# Fitting a nanobody to a greasy, acidic helical surface

How can a binder cover exposed hydrocarbon while satisfying the carboxylates beside it? That was the problem posed by a largely helical site on a UBA domain-containing protein from Candidatus Dojkabacteria, where leucines and prolines lie among glutamates and an aspartate. All structures and changes in binding described here were computed, not measured.

The target, possibly a single domain of the protein: MDPKTEFESLKQELIDLGFTQEKLDELLLLGTEEILDIAITSLEQSEDDTALEELANMLQTPPTTQEEAAEKMNKVFTTAYGDNAETKKLELLNQYLKDTIEMTKKSKDLLDRYSQEDPTAIAAIQSNIDDPDAQKIQASLTE

The starting nanobody: QVQLQESGGGLVQAGGSLRLSCAASGNTFSRINMGWYRQAPGKEREFVAAIGLFGATRYADSVKGRFTISRDNAKNTVYLQMNSLKPEDTAVYYCASRRNRYWGQGTQVTVSS

Backbone model:
Amino acid sequence: MDPKTEFESLKQELIDLGFTQEKLDELLLLGTEEILDIAITSLEQSEDDTALEELANMLQTPPTTQEEAAEKMNKVFTTAYGDNAETKKLELLNQYLKDTIEMTKKSKDLLDRYSQEDPTAIAAIQSNIDDPDAQKIQASLTE
Amino acid sequence: QVQLQESGGGLVQAGGSLRLSCAASGNTFSRINMGWYRQAPGKEREFVAAIGLFGATRYADSVKGRFTISRDNAKNTVYLQMNSLKPEDTAVYYCASRRNRYWGQGTQVTVSS
């Protein structure tokens, strides 16, 4: 499956799992910040100090429009991955979405078993009450 | 070499406010995925808030609506405005950068009941 087709399929799967378009847009914004850090880390492992300095100067000024943000992101990925930039960007975004789908399915399964009074699910939620993910699950149960 | 220095901690009454600062030294990349974590005595370090270079923010549910993360790129500084403080917020607060690749030394926040 080509990366663009996979990207659209993963977004639809999140919608089918109950994500609104607004939540999906927020997720993609967070995913964009995540893959930016991955690309910069890859560049830091190279020894091209000139490329790193140029990108650092460009990123010092935050983007003011979506178009400017996309241009800056594309410049980072082109510098890091060359001709593979678009493919790598989609691969990283797709992995981010896949991880989110997996976590969402696990949370739904845990909540479903909790509602059926499964002792292992109840123990798992209660033992992680200070964990942010466990708190999200517990908050969902009280609705 | 990236260094992070927190400031602004202290003693405050419940219901009060504090503003933490994290000054970053180094290049622009030190400011990607800046965040705050906290650790209370005898507990594991927990996530509080994060801000990305393009402005995306995240908050732990326990602080959402009370805490605000922001950044000032001209000063290479990230802030955590903490309002409506509770005794449960008492902890050492750490600034972190680049998905916890770099850490500050921490600043103590103590909220008295």

Numbering runs sequentially along each chain and follows no antibody scheme. In the starting model, the binder's CDR1 and CDR2 loops covered hydrophobic patches, while CDR3 offered arginines to the acids.

## 1. Candidate L53K + F54N

L53K + F54N was predicted to be strongly affinity-reducing. The binder's CDR2 residues Leu53 and Phe54 had both rested on the target's Leu36 and Leu59. The variant could not be placed reliably, so its contacts are unknown, but charged and polar side chains probably made poor partners for those leucines.

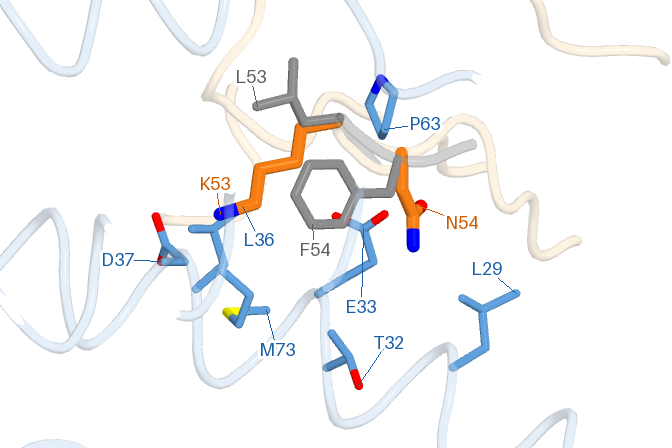
L53K + F54N laid onto the earlier pose near the target's Glu33, Leu36 and Pro63, with old side chains gray, new ones orange and target residues blue. The close-ups each come from a single predicted structure, whose polar contacts are dashed; the text counts only contacts that most of the models share.

## 2. Candidate R99I

The model suggested that R99I hindered recognition of the target. In CDR3, Arg99 had formed a salt bridge with the target's Glu34 and lain against its Asp37. No dependable pose emerged, but isoleucine offers neither charge nor side-chain hydrogen bonds, a likely handicap beside carboxylates.

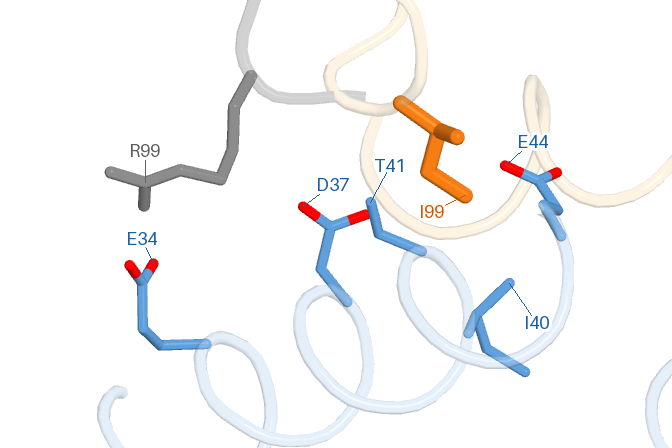
R99I laid onto the earlier pose near the target's Glu34 and Asp37.

## 3. Candidate G52K + F54L + R98V

Following G52K + F54L + R98V, predicted binding was greatly reduced. The binder's Gly52 had only grazed the target, but Phe54 had covered hydrophobic surface, and Arg98 had paired with the target's Asp37 and Glu44. Losing that ring or that charge could have been costly, although the variant's uncertain placement left the cause open.

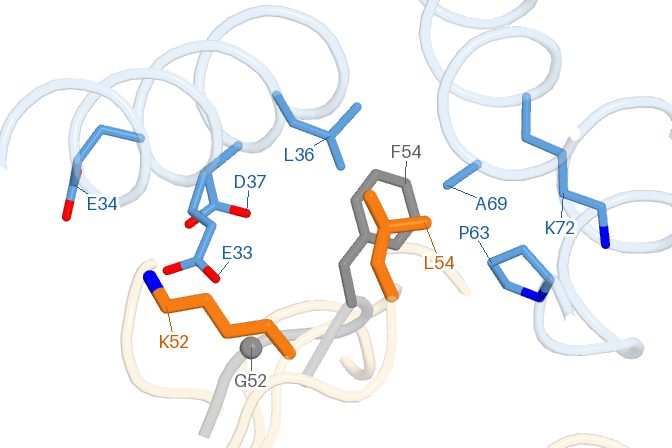
G52K and F54L, shown with the target's Glu33, Leu36 and Pro63.

## 4. Candidate N33R + G52F

With N33R + G52F, the binder was expected to bind much more tightly. Both original residues had scarcely reached the target. Now Phe52 in CDR2 lay against the target's Leu29, Leu30 and Glu33, while Arg33 in CDR1 made a backbone hydrogen bond with that glutamate. The ring plausibly filled space that glycine had left empty, though neither edit was tested alone. Both were carried forward.

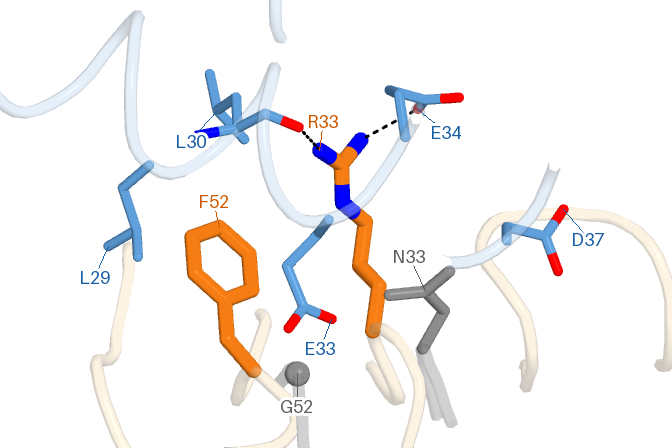
N33R + G52F beside the target's Leu29, Leu30 and Glu33.

## 5. Candidate L53Y

Between L53Y and the best design so far, the variant was the tighter predicted binder. Leu53 had packed against the target's Leu59. In a shifted pose, Tyr53 also reached the target's Leu36, Pro62, Pro63 and Lys72, and hydrogen-bonded to the backbone of Leu59 and Thr61.

Tyrosine seemed well suited to this junction of helix and loop, since its ring can cover hydrocarbon while its hydroxyl meets exposed backbone. The edit was kept.

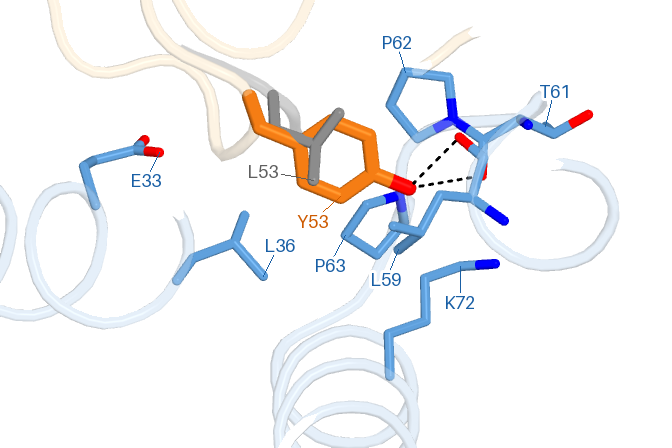
L53Y among the target's Leu36, Leu59, Thr61, Pro62 and Pro63.

## 6. Candidate R58L

R58L was computed to be highly detrimental to binding. Arg58 in CDR2 had leaned on the target's Leu30, which the shorter leucine hardly reached. The pose moved, and the binder's Arg33 lost a salt bridge with the target's Asp37. Arginine's length, and perhaps its charge on this acidic surface, apparently mattered more than matching leucine with leucine.

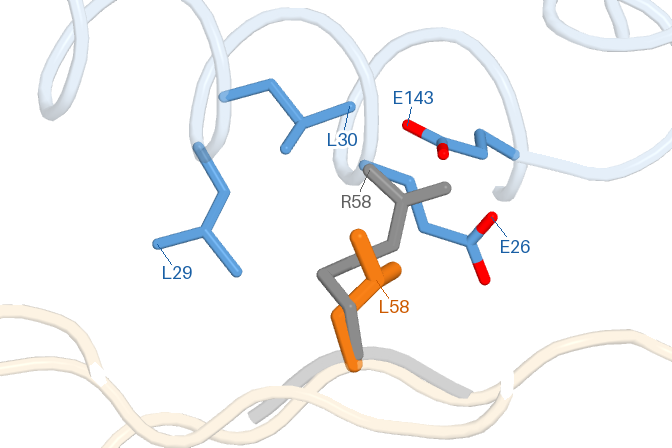
R58L near the target's Glu26 and Leu30, with the old binder laid onto the new pose.

## 7. Candidate S30A + R58L

S30A + R58L was predicted to be sharply affinity-reducing. Neither serine nor alanine at CDR1 position 30 touched the target steadily. This time Leu58 did settle against the target's Glu26 and Leu30, yet the pose moved again and the binder's Arg33 again lost its salt bridge with Asp37. Since R58L had done similar damage alone, it was the likelier cause.

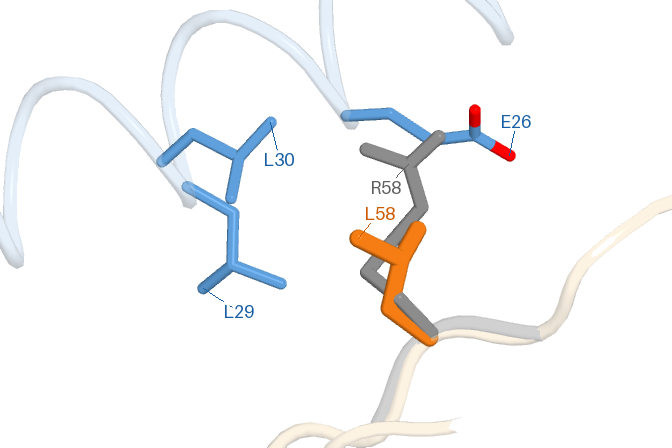
R58L beside the target's Glu26, Leu29 and Leu30, with the old binder laid onto the new pose.

## 8. Candidate S30A + R33N + A56T

The model suggested that S30A + R33N + A56T enhanced recognition. In CDR2, Thr56 kept alanine's backbone hydrogen bond with the target's Glu33 and added a side-chain one, as the pose shifted. The binder's restored Asn33 traded salt bridges with Glu34 and Asp37 for a hydrogen bond to Asp37, and Ala30 still had no steady contact.

The new hydroxyl is an attractive explanation, but the credit could not be divided. All three edits were carried forward.

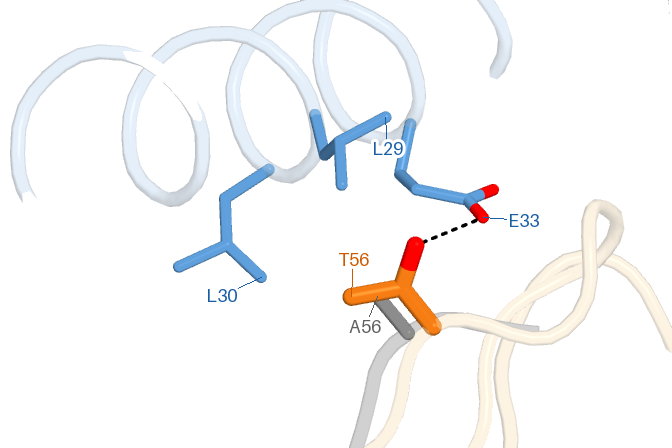
A56T next to the target's Leu29, Leu30 and Glu33.

## 9. Candidate R99N

Following R99N, predicted binding was essentially unaltered. The binder's Arg99 gave up its salt bridge with the target's Glu34, and Asn99 hydrogen-bonded to Glu34 and Asp37 instead. Together with the earlier isoleucine result, this suggested that the position needed a hydrogen-bond donor more than a charge. The best design so far retained arginine.

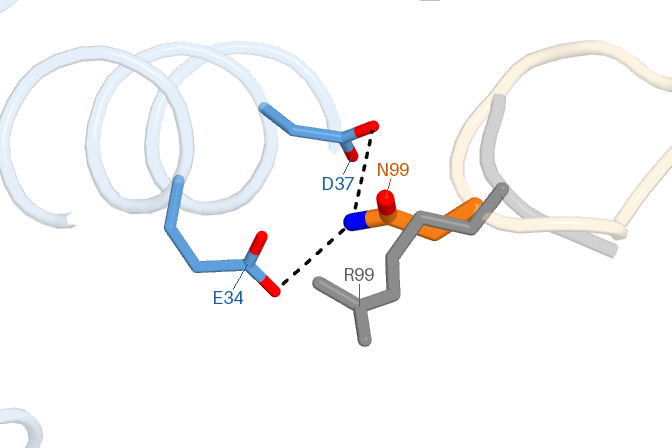
R99N with the target's Glu34 and Asp37.

## 10. Candidate Y53F + F54L

With Y53F + F54L, the binder was expected to bind less tightly. Phe53 preserved tyrosine's packing but, lacking the hydroxyl, lost the hydrogen bonds to the target's Leu59 and Thr61 backbone. Leu54 still touched the target's Pro63, Ala69 and Met73, but no longer Thr32 or Leu36. Either loss could have accounted for the decline.

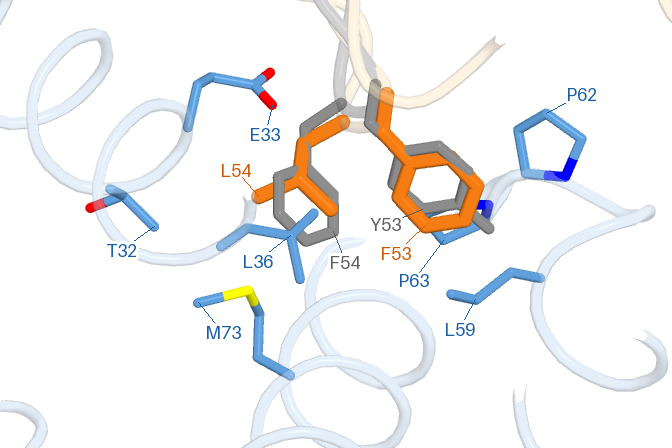
Y53F + F54L among the target's Thr32, Leu36, Leu59, Pro63 and Met73.

## 11. Candidate T28I + Y53L

Against the best design so far, T28I + Y53L was a much weaker predicted binder. In CDR1, Ile28 kept threonine's contact with the target's Ala56 but not with Gln60. Leu53 still met the target's Leu36 and Leu59, but gave up the prolines, Lys72 and the hydroxyl's hydrogen bonds. Because that edit reversed an earlier gain, it probably explained at least part of the drop.

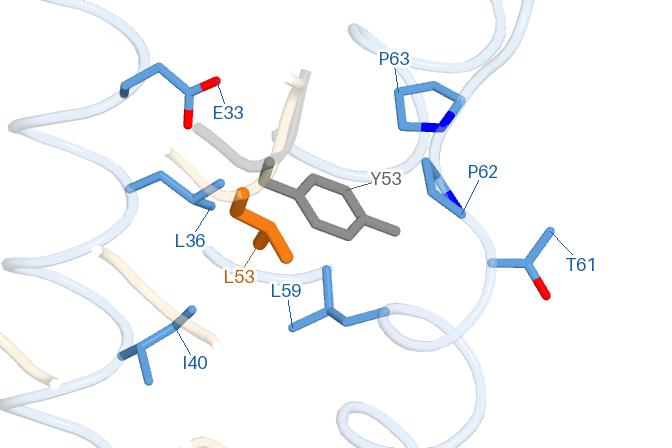
Y53L facing the target's Leu36, Leu59, Pro62 and Pro63.

## 12. Candidate F52G + Y53L + T56A

F52G + Y53L + T56A was computed to be severely detrimental to binding. These edits returned CDR2 to its starting sequence. Gly52 left the target's Leu30 behind, Leu53 fell short of its prolines, and Ala56 had no lasting contact. The result supported the value of the larger side chains as a group, without ranking them.

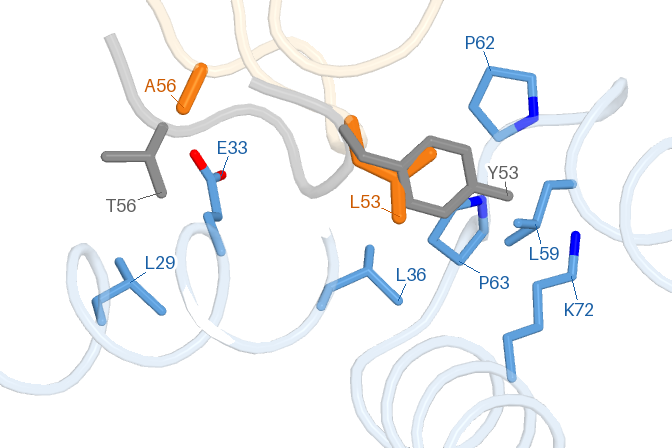
Y53L and T56A, shown with the target's Leu29, Glu33, Leu36 and Leu59.

## 13. Candidate I32P + F52Y + Y53V

I32P + F52Y + Y53V was predicted to be strongly affinity-reducing. Ile32 in CDR1 had nestled against the target's Leu36, Asp37 and Ile40, whereas proline only brushed Asp37. In a shifted pose, Val53 reached the target's Ile40 but lost the proline-bearing loop. Tyr52 kept phenylalanine's contacts and added Glu34, so the other two edits looked more responsible.

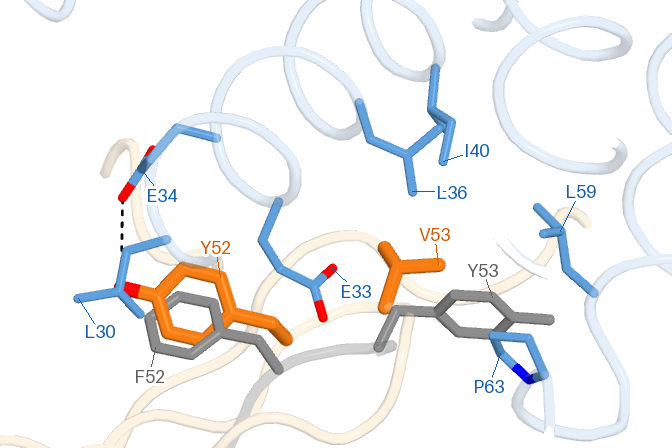
F52Y and Y53V near the target's Leu30, Glu34, Leu36 and Ile40.

## 14. Candidate Y53E + G55E

The model suggested that Y53E + G55E greatly hindered recognition. Of tyrosine's packing partners, the binder's Glu53 kept only Leu36, and Glu55 lost the backbone hydrogen bond that glycine had made with the target's Glu33. Placing carboxylates against hydrocarbon and near another acid probably incurred both desolvation and repulsion.

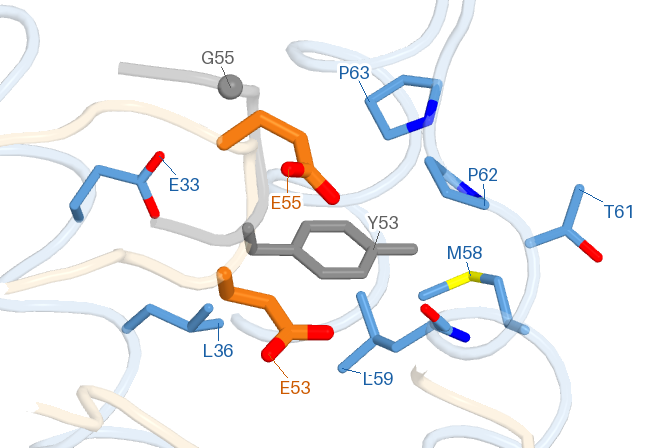
Y53E + G55E near the target's Glu33, Leu36, Leu59 and Pro62.

## 15. Candidate Y53S

Following Y53S, predicted binding fell steeply. The binder's Ser53 retained only the backbone hydrogen bond with the target's Glu33. The pose moved, and Phe29 and Ile32 in CDR1 also lost packing. This single edit indicated that a hydroxyl was not enough without the ring that covered the surface and carried it to the target's backbone.

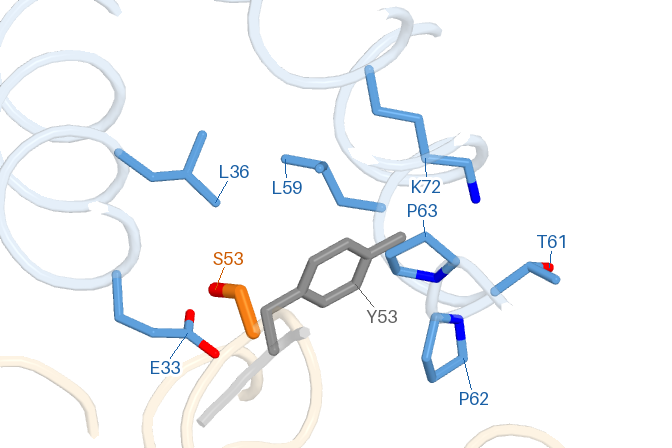
Y53S with the target's Glu33, Leu36, Leu59 and Thr61.

## 16. Candidate N33E + R98N

With N33E + R98N, the binder was expected to bind less tightly. At binder position 33, a hydrogen bond to the target's Asp37 gave way to a close approach of like charges. Asn98 replaced none of arginine's links to the target's Asp37, Thr41 and Glu44. The binder's Arg99 picked up Asp37 and Thr41 but released Glu34, apparently an incomplete compensation.

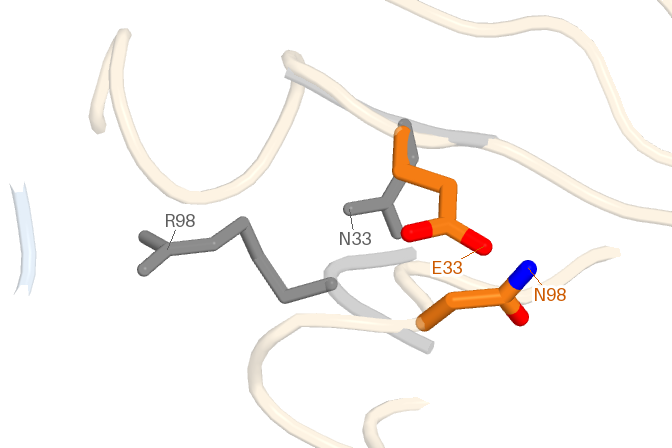
N33E + R98N with the old binder laid onto the new pose, where no target residue lies close enough to be drawn.

## The resulting design

Candidate 8 was the best overall, with a confidently modelled interface and far better predicted binding than the start. It carried S30A + G52F + L53Y + A56T, position 33 having returned to asparagine.

Its sequence: QVQLQESGGGLVQAGGSLRLSCAASGNTFARINMGWYRQAPGKEREFVAAIFYFGTTRYADSVKGRFTISRDNAKNTVYLQMNSLKPEDTAVYYCASRRNRYWGQGTQVTVSS

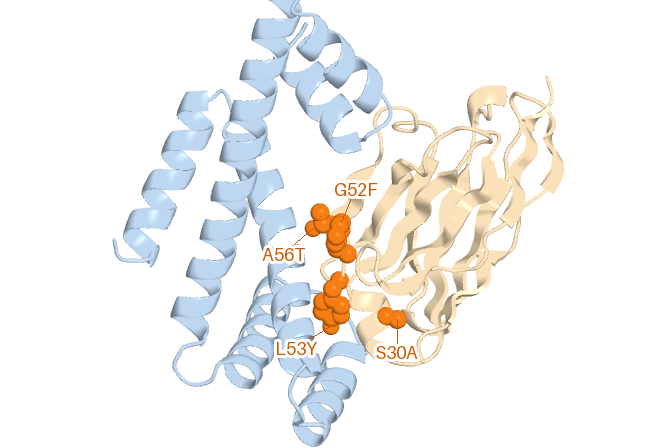
The whole final complex, with the target pale blue, the binder pale orange and side chains that differ from the start as orange spheres.

## What this target wants

The predictions favored an aromatic CDR2. The clearest preference was for binder Tyr53, with its ring against the target's Leu36, Leu59, Pro62 and Pro63 and its hydroxyl at the nearby backbone. Phe52 covered the target's Leu30, Phe54 extended toward Met73, and Thr56 and the loop's backbone engaged Glu33, although these were never tested singly. Position 58 favored arginine over leucine.

In CDR1, Phe29 and Ile32 supplied hydrophobic cover around the target's Ile40. The acidic stretch of Glu34, Asp37 and Glu44 was best met by hydrogen-bond donors and cations: binder Asn33, Arg98 and Arg101, with arginine or asparagine at 99.

The predictions disfavored small or charged residues at binder position 53 and isoleucine at 99. On the less direct evidence of combined edits, they also argued against losing Phe54 or Arg98, putting proline at 32, or adding carboxylates opposite the target's own.